Engineer: Which surface of the target, a DUF416 domain-containing protein from Nostocales, does this 77-residue minibinder cover?

Target sequence: MPWNLYYSERNILEKELEQLSSLHRLAFAASICERFLPNYSAFAKENGLGNPMVLRNALDEAWLVVQGNSANAEKINKLIQNCKVLPPDEDHEETYKYEASMTCGVICYMLSACLEPTPQNVAQVAYMAEDIIFETIEVERDIANPGCSTNMTFDEMEKDAANHRFWIKEAAKQNLDFQKLEEVKTLDQKFIESFRKSCVDDGKSMIDLY

Starting binder sequence: MSSEEKKKKYRKKRRIIRAEDLKLFLLLIEIMQDFLEAMKENGSSEEDIRKFEKALRKMMFRFDRARRYFMFFNLRP

Co-folded model of the target and the binder:
Amino acid sequence: MPWNLYYSERNILEKELEQLSSLHRLAFAASICERFLPNYSAFAKENGLGNPMVLRNALDEAWLVVQGNSANAEKINKLIQNCKVLPPDEDHEETYKYEASMTCGVICYMLSACLEPTPQNVAQVAYMAEDIIFETIEVERDIANPGCSTNMTFDEMEKDAANHRFWIKEAAKQNLDFQKLEEVKTLDQKFIESFRKSCVDDGKSMIDLY
Amino acid sequence: MSSEEKKKKYRKKRRIIRAEDLKLFLLLIEIMQDFLEAMKENGSSEEDIRKFEKALRKMMFRFDRARRYFMFFNLRP
């Protein structure tokens, strides 16, 4: 694989994204968003609250930008504001509230990248997705062995996460997406439809929320 | 209770970070950086310096994750 999902590897991702056009970079990030969007749907379904259509509408706008439509700053900033109010109240104990809130952040970074699609801005989408995966693995570890993560170094935590199926699965998908984007010169409608469709996993997110 | 039900209960209790926590994390990192400099100036062993650097790296990682979230979401105490 051309890169790993480690915080220490972030310069590698940004350098690889430099090789892609602005629109190809946005497609890479939008594909991540599609894979993580079900986290919010799972939250909304489990708790009978929230508004998944706000995130869907925001991501659909991002796909229009990927297809070459102009990034309208007023519209995109409005979508960002709509997404910023979606996280549940921090004092509530709703199931999946952390994952849902982080997913709103993924979409906010996606929309920000549409306004200025530098490698650094686009990579923030991937970094936030990595945060979700890393936190999920940390939570699973602490459930199985209370106090375990407190006693681990960061290097140990990274190595443990690198062997976890969630990181392996997401890293493989990002690598596959990057290869597909390198091979295509123009992001035509047929390519985009196939590319988006490849993100669907029966309504399940990359951390198995549905 | 199944494994998935245990995970749902644990996730239900997770707190979203607060702005006060972010400021406290930054203060702690600054103190740790000052302490690391003092360790080097006072000739602490290479092993002790490396152990402290690893602890600082872990704290910086957690701060960076929190800061990324805080970019868009103002949390209330």
């Amino acid at each position: 694989m051309p890169w790993n999902l480690y915080y220490s590897e972030r310069n590698i991702l940004e350098k690889e994204l430099e090789q892609l056009s602005s629109l190809h970079r946005l497609a890479f990030a939008a594909s991540i968003c599609e894979r993580f969007l079900p986290n919010y749907s799972a939250f909304a379904k489990e708790n009978g609250l929230g508004n998944p259509m706000v995130l869907r509408n925001a991501l659909d706008e991002a796909w229009l930008v990927v297809q070459g439509n102009s990034a309208n700053a007023e519209k995109i900033n409005k979508l960002i504001q709509n997404c910023k109010v979606l996280p549940p109240d921090e004092d509530h104990e709703e199931t999946y509230k952390y994952e849902a809130s982080m997913t709103c952040g993924v979409i906010c970074y996606m929309l920000s990248a549409c306004l200025e699609p530098t490698p650094q801005n686009v990579a923030q989408v991937a970094y936030m997705a990595e945060d979700i995966i890393f936190e999920t693995i940390e939570v699973e570890r602490d459930i199985a062995n209370p106090g375990c993560s407190t006693n681990m170094t960061f290097d140990e935590m990274e190595k443990d996460a690198a062997n976890h199926r969630f990181w392996i699965k997401e890293a493989a998908k990002q690598n596959l997406d990057f290869q597909k984007l390198e091979e295509v010169k123009t992001l035509d409608q047929k390519f985009i439809e196939s590319f988006r469709k490849s993100c669907v996993d029966d309504g399940k997110s990359m951390i198995d929320l549905y | 209770m199944s494994s998935e039900e245990k995970k749902k209960k644990y996730r239900k209790k997770r707190r979203i970070i607060r702005a006060e926590d972010l400021k406290l994390f930054l203060l702690l990192i600054e103190i740790m950086q000052d302490f690391l400099e003092a360790m080097k100036e006072n000739g602490s062993s290479e092993e002790d310096i490396r152990k402290f650097e690893k602890a600082l790296r872990k704290m910086m990682f957690r701060f960076d994750r929190a800061r990324r979230y805080f970019m868009f979401f103002n949390l209330r105490p």

Analyst: A largely helical face, rich in acidic and aromatic side chains, which meets the binder's first and third helices. Every structure and outcome here comes from computation, with nothing measured.

Engineer: The first design changes the binder's arginine 14 to histidine and arginine 67 to lysine. Arg14 touches target Lys97 and Val139 and pairs with Glu135; Arg67 has no stable partner. Would this count as affinity maturation?

Analyst: Yes, predicted affinity improves, and this becomes the incumbent, the best design so far and the base for further mutations. Neither new residue holds a lasting contact, and the small shifts elsewhere leave the gain unexplained.

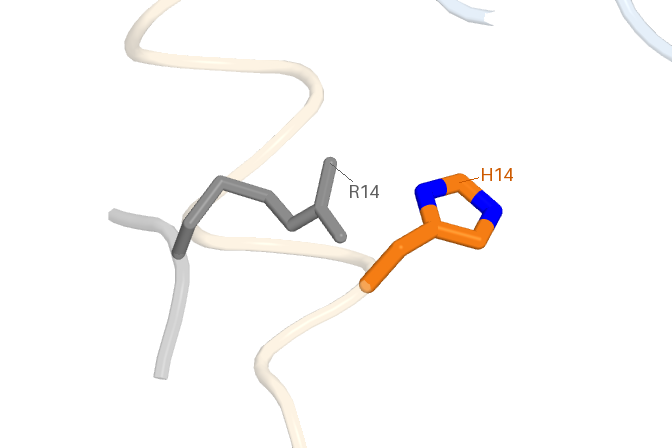
Arginine 14 to histidine, with the old binder overlaid on the new pose, old side chain gray and new orange; target residues, blue in close-ups, are too distant to appear. In every panel, a dashed line is a polar contact in that particular model; the discussion ignores those that don't recur across predictions.

Engineer: Next is arginine 68 to alanine. In the third helix, Arg68 lies against target Tyr109, Tyr127 and Met128 and forms a salt bridge with Asp131. Better or worse than the incumbent?

Analyst: Far worse, by prediction. No reliable bound arrangement emerges, so the new contacts are unknown. A methyl group presumably cannot replace both a long packing surface and a charge.

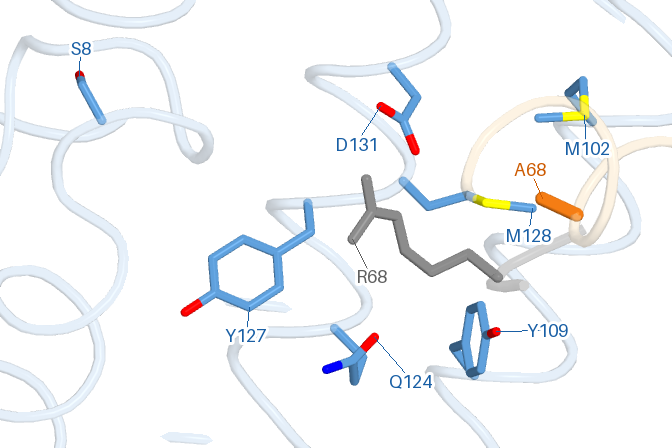
Arginine 68 to alanine, with target Tyr109, Tyr127, Met128 and Asp131.

Engineer: Now arginine 68 to alanine comes with arginine 57 to lysine. Arg57 rests on target Phe154 and pairs with Asp155 and Glu158. Stronger binder, weaker binder or no change?

Analyst: Weaker in the model. The binder shifts, Ala68 only grazes the target, and Lys57 keeps Phe154 and Asp155 but loses Glu158. The alanine alone could account for the decline.

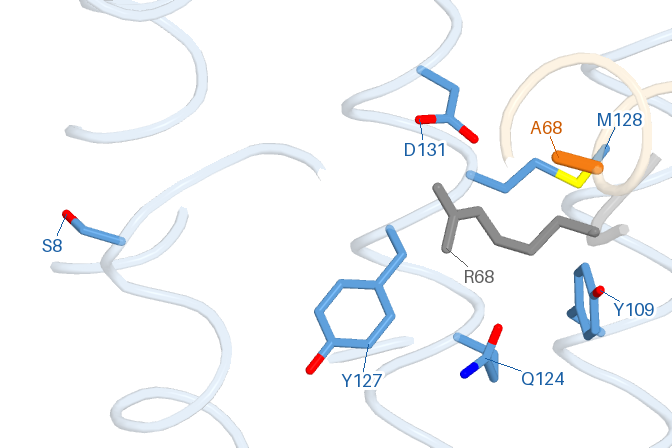
Arginine 68 to alanine, near target Tyr109, Met128 and Asp131.

Engineer: Take arginine 18 to lysine with lysine 54 to glutamine. Arg18, in a loop, has no regular partner; Lys54, in the third helix, touches target Thr153. My colleague expects poorer binding. Do you agree?

Analyst: No, it is predicted to bind more strongly, and both mutations carry forward. Lys18 stays unengaged, while Gln54 keeps Thr153 and hydrogen-bonds to the target backbone at Phe154 and Asp155, and to the Asp155 side chain. An amide both donates and accepts hydrogen bonds, which plausibly suits this loop, though neither mutation appears alone.

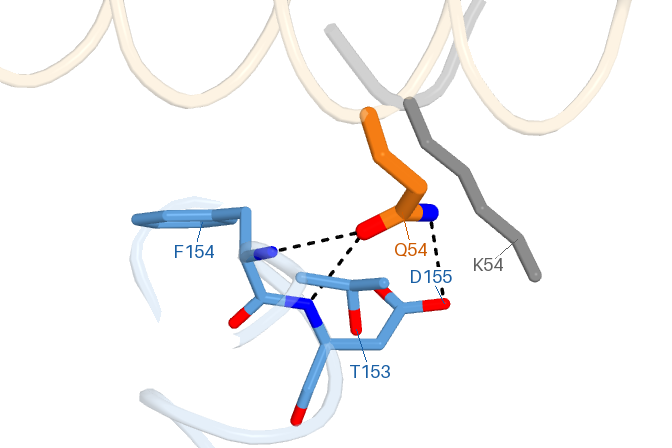
Lysine 54 to glutamine, with target Thr153, Phe154 and Asp155.

Engineer: Would lysine 6 to leucine with arginine 68 to glutamate mature affinity? Lys6, in the first helix, touches target Ile143; Arg68 now also hydrogen-bonds to target Gln124.

Analyst: No, predicted affinity erodes. Leu6 still meets Ile143, but Glu68 retains only the Met128 packing and puts negative charge beside Asp131. Turning attraction into repulsion is the likelier cause.

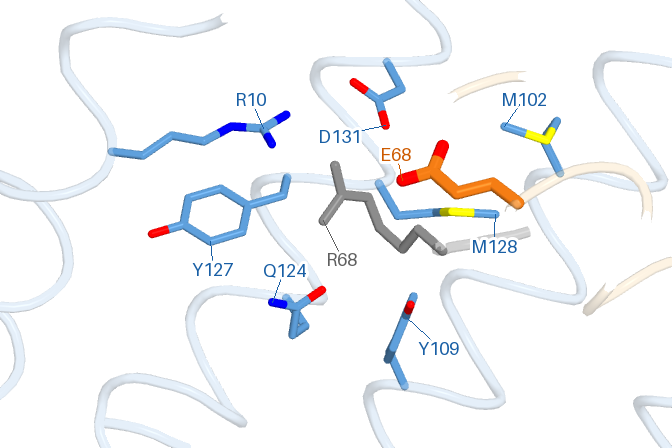
Arginine 68 to glutamate, with target Tyr109, Met128 and Asp131.

Engineer: What about arginine 68 to alanine alone on this incumbent? Arg68 pairs with target Asp131 but also sits near the like-charged target Arg10. Better or worse?

Analyst: Much worse, as computed. Ala68 keeps just a backbone hydrogen bond to Tyr109, and binder Asp64 loses its salt bridge to target Arg10. Any relief from repulsion seems too small to repay the losses.

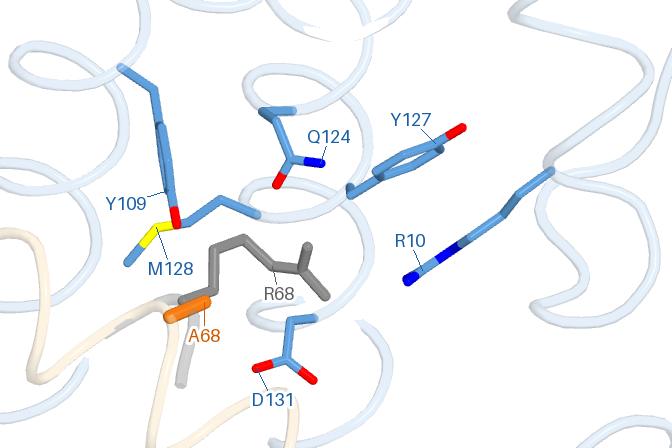
Arginine 68 to alanine, with target Arg10, Tyr109 and Asp131.

Engineer: Sort arginine 57 to lysine plus phenylalanine 61 to tyrosine as stronger, weaker or unchanged. Arg57 pairs with target Asp155 and Glu158; Phe61 nestles among target Tyr7, Phe134 and Phe154.

Analyst: Essentially no predicted change, so the incumbent stays. Tyr61 keeps those aromatic neighbors and adds a hydrogen bond to Asp131, while Lys57 loses Glu158. The effects may cancel, or both may be small.

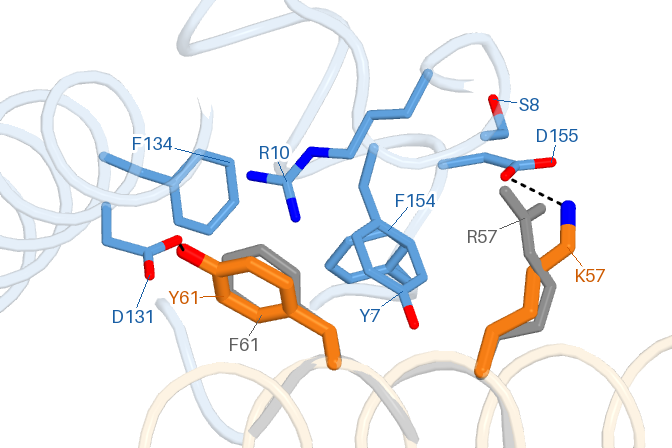
Phenylalanine 61 to tyrosine and arginine 57 to lysine, with target Tyr7, Asp131, Phe134, Phe154 and Asp155.

Engineer: Consider glutamine 54 to tyrosine with arginine 65 to lysine. Gln54 hydrogen-bonds to target Phe154 and Asp155; Arg65 touches Asp131 and pairs with Glu135 and Glu138. Is my colleague right to expect poorer binding?

Analyst: Yes, far poorer in the prediction, with no trustworthy placement of the binder. A bulky ring probably cannot reproduce the amide's bonds, and lysine spans neighboring acids less readily than arginine, but their shares cannot be separated.

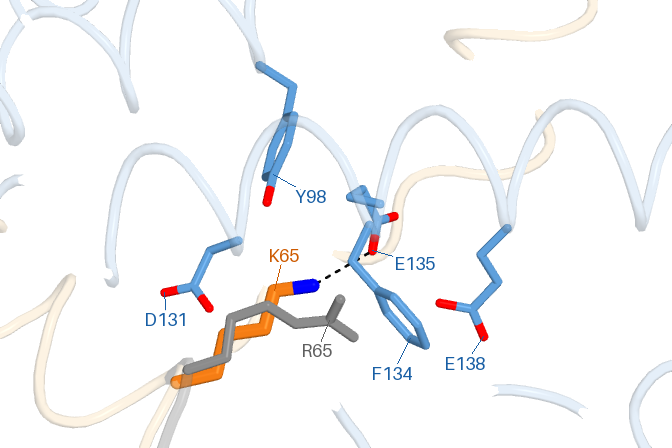
Arginine 65 to lysine, with target Asp131, Glu135 and Glu138.

Engineer: Is arginine 15 to isoleucine affinity-maturing? Arg15 sits in the loop after the first helix, without a consistent target partner.

Analyst: Yes, modelled affinity rises, making this the incumbent. Ile15 has no lasting contact either, but binder Pro77 now meets target Tyr98, while binder Arg65 loses its Glu135 salt bridge. The benefit may be indirect; the contacts do not settle it.

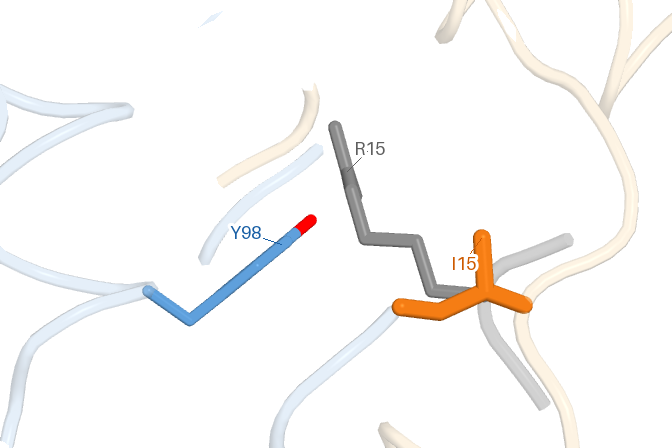
Arginine 15 to isoleucine, near target Tyr98.

Engineer: Better or worse for arginine 68 to alanine with phenylalanine 73 to leucine? Arg68 still spans target Tyr109 to Asp131; Phe73, just past the third helix, covers target Lys84, Pro87, Cys104 and Gly105.

Analyst: Far worse, the prediction says. Ala68 touches only Met102, Leu73 has no firm contact, and binder Phe72 loses target Ile80. Leucine may fill that patch less well than a flat ring, but the alanine is already costly by itself.

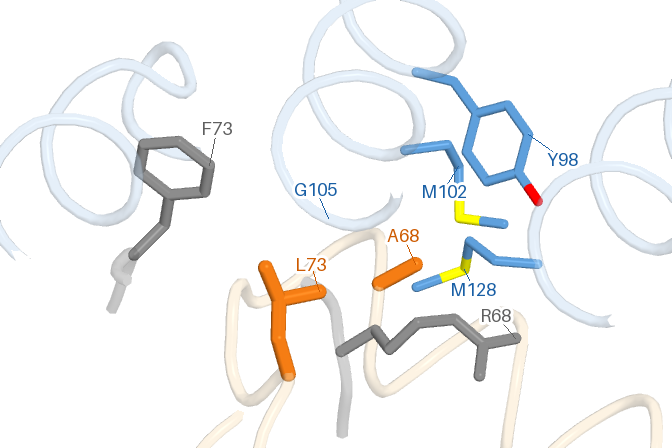
Arginine 68 to alanine and phenylalanine 73 to leucine, old binder overlaid on the new pose, with target Tyr98, Met102, Gly105 and Met128.

Engineer: Another pair is lysine 58 to glutamine and methionine 71 to lysine, both in the third helix. Lys58 hydrogen-bonds to the target backbone at Ser149, Thr150 and Met152 and touches Phe154 and Met157; Met71 leans on target Tyr109. Stronger, weaker or unchanged?

Analyst: Stronger by prediction, and both join the incumbent. Gln58 keeps the packing without those hydrogen bonds, and Lys71 stays on Tyr109. Elsewhere, binder Tyr10 switches its hydrogen bond from target Asp142 to Glu138, and binder Ile15 reaches target Tyr98. That resettling may help, but neither mutation can be credited separately.

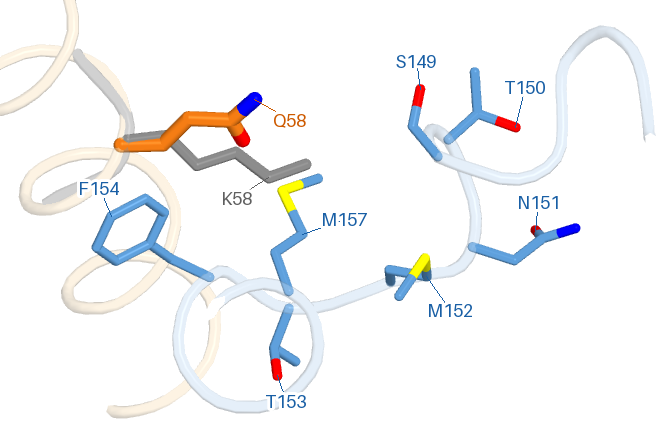
Lysine 58 to glutamine, with target Ser149, Thr150, Met152, Phe154 and Met157.

Engineer: My colleague expects poorer binding from arginine 65 to methionine with phenylalanine 72 to proline. Arg65 pairs with target Glu138; Phe72 contacts target Ile80, Lys84, Cys108 and Tyr109. Your opinion?

Analyst: The prediction agrees, by a wide margin. Met65 touches only Asp131, and Pro72 loses Ile80 while keeping Cys108, Tyr109 and a backbone hydrogen bond to Lys84. Lost charge, a lost aromatic ring and proline's strain on a helix could all contribute.

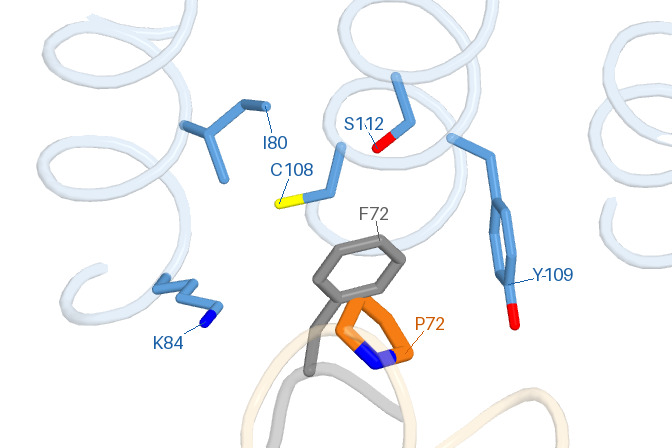
Phenylalanine 72 to proline, with target Ile80, Lys84, Cys108 and Tyr109.

Engineer: Would lysine 7 to alanine with arginine 57 to lysine mature affinity? Lys7, in the first helix, lies against target Val139; Arg57 pairs with target Asp155 and Glu158.

Analyst: No, computed affinity falls. Ala7 merely brushes Val139 and Ile143, Lys57 loses Glu158, and binder Tyr10 leaves target Glu138. Since Lys57 appears in an earlier neutral design, shortening position 7 is a reasonable suspect, though unproven.

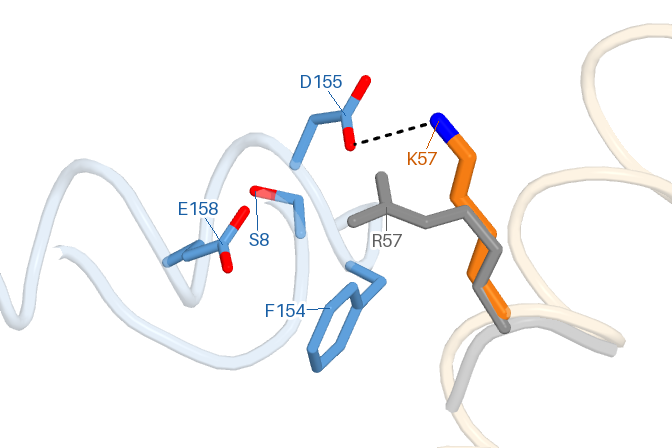
Arginine 57 to lysine, with target Phe154, Asp155 and Glu158.

Engineer: And lysine 7 to glutamine with arginine 57 to lysine, starting from those same contacts? Better or worse than the incumbent?

Analyst: Far worse, as modelled. Gln7 meets Ile143 instead of Val139, and the same Glu158 and Glu138 contacts disappear. Only position 7 differs from the previous design, so size alone seems insufficient there. Lysine's charge or its fit against Val139 may matter.

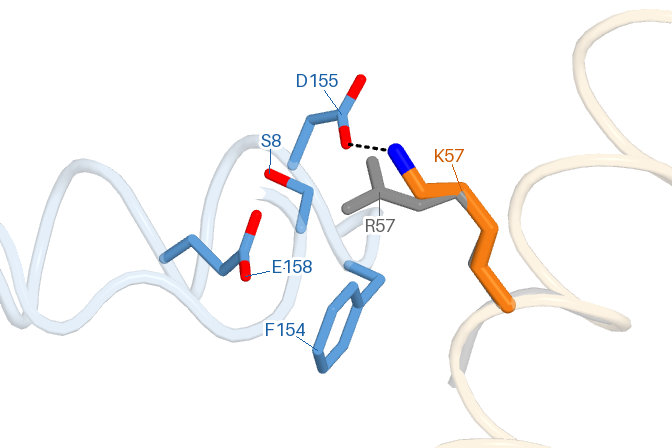
Arginine 57 to lysine in the Gln7 design, with target Phe154, Asp155 and Glu158.

Engineer: Which bin does arginine 68 to alanine fall into on the present incumbent? Arg68 contacts target Tyr109, Gln124, Tyr127, Met128 and Asp131.

Analyst: A much weaker binder, by prediction. Ala68 holds only Tyr109. Binder Arg62 and Arg65 gain salt bridges to target Glu138 and Glu135, but apparently these cannot substitute for the arginine at this site.

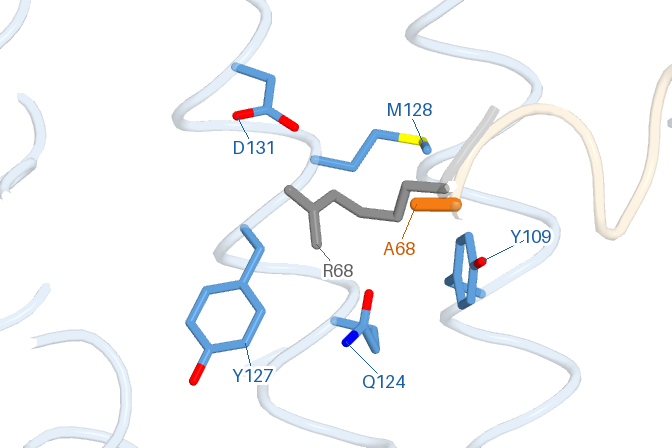
Arginine 68 to alanine, with target Tyr109, Gln124, Tyr127, Met128 and Asp131.

Engineer: Take phenylalanine 61 to tyrosine with arginine 65 to lysine. Phe61 sits among target Tyr7, Phe134 and Phe154; Arg65 touches Asp131 and Glu135 and pairs with Glu138. Does it bind more poorly, as my colleague thinks?

Analyst: Yes, predicted binding is weaker. Tyr61 hydrogen-bonds to Asp131 but loses Tyr7, and Lys65 trades Glu138 for a Glu135 salt bridge and contact with Tyr98. Tyr61 appears in the neutral design, which casts suspicion on Lys65 without isolating it.

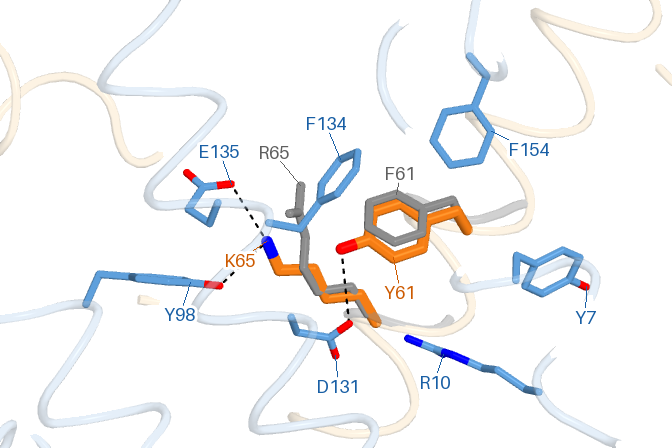
Phenylalanine 61 to tyrosine and arginine 65 to lysine, with target Tyr7, Tyr98, Asp131, Phe134, Glu135 and Phe154.

Engineer: Which design comes out best overall?

Analyst: The incumbent carrying His14, Ile15, Lys18, Gln54, Gln58, Lys67 and Lys71. It is predicted to bind far better than the start, with a confidently modelled interface.

Its sequence: MSSEEKKKKYRKKHIIIKAEDLKLFLLLIEIMQDFLEAMKENGSSEEDIRKFEQALRQMMFRFDRAKRYFKFFNLRP

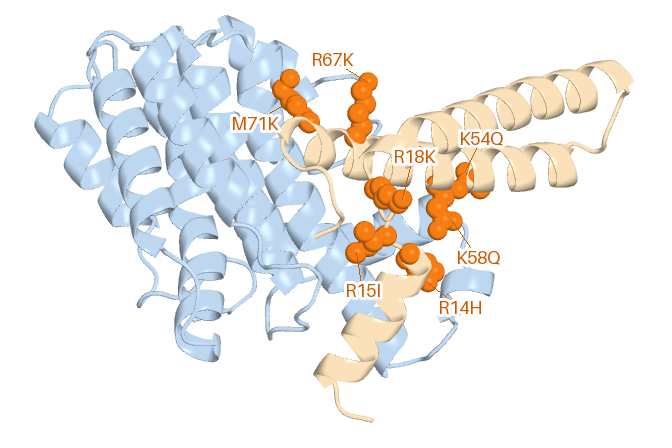
The final complex, target pale blue and binder pale orange, with side chains that differ from the start as orange spheres.

Engineer: So what does this target want from a binder?

Analyst: Most clearly, the predictions favor binder Arg68, long enough to lie along target Tyr109, Tyr127 and Met128 and charged to pair with Asp131. Support for other interface positions comes from contacts and paired mutations. Binder Arg65 and Arg57 meet target acids, while aromatic rings at binder positions 61, 69, 72 and 73 cover nonpolar patches. An amide at binder position 54 suits the target backbone near Asp155, and the first helix contributes Lys7 against target Val139, Tyr10 at Glu138 and Arg11 at Glu99 and Glu135.

Extra positive charge is not automatically useful, since the best design sheds it at positions 14, 15, 54 and 58. The predictions argue against alanine or glutamate at 68 and, less decisively, against replacing Arg65 or Lys7, or placing tyrosine at 54, proline at 72 or leucine at 73.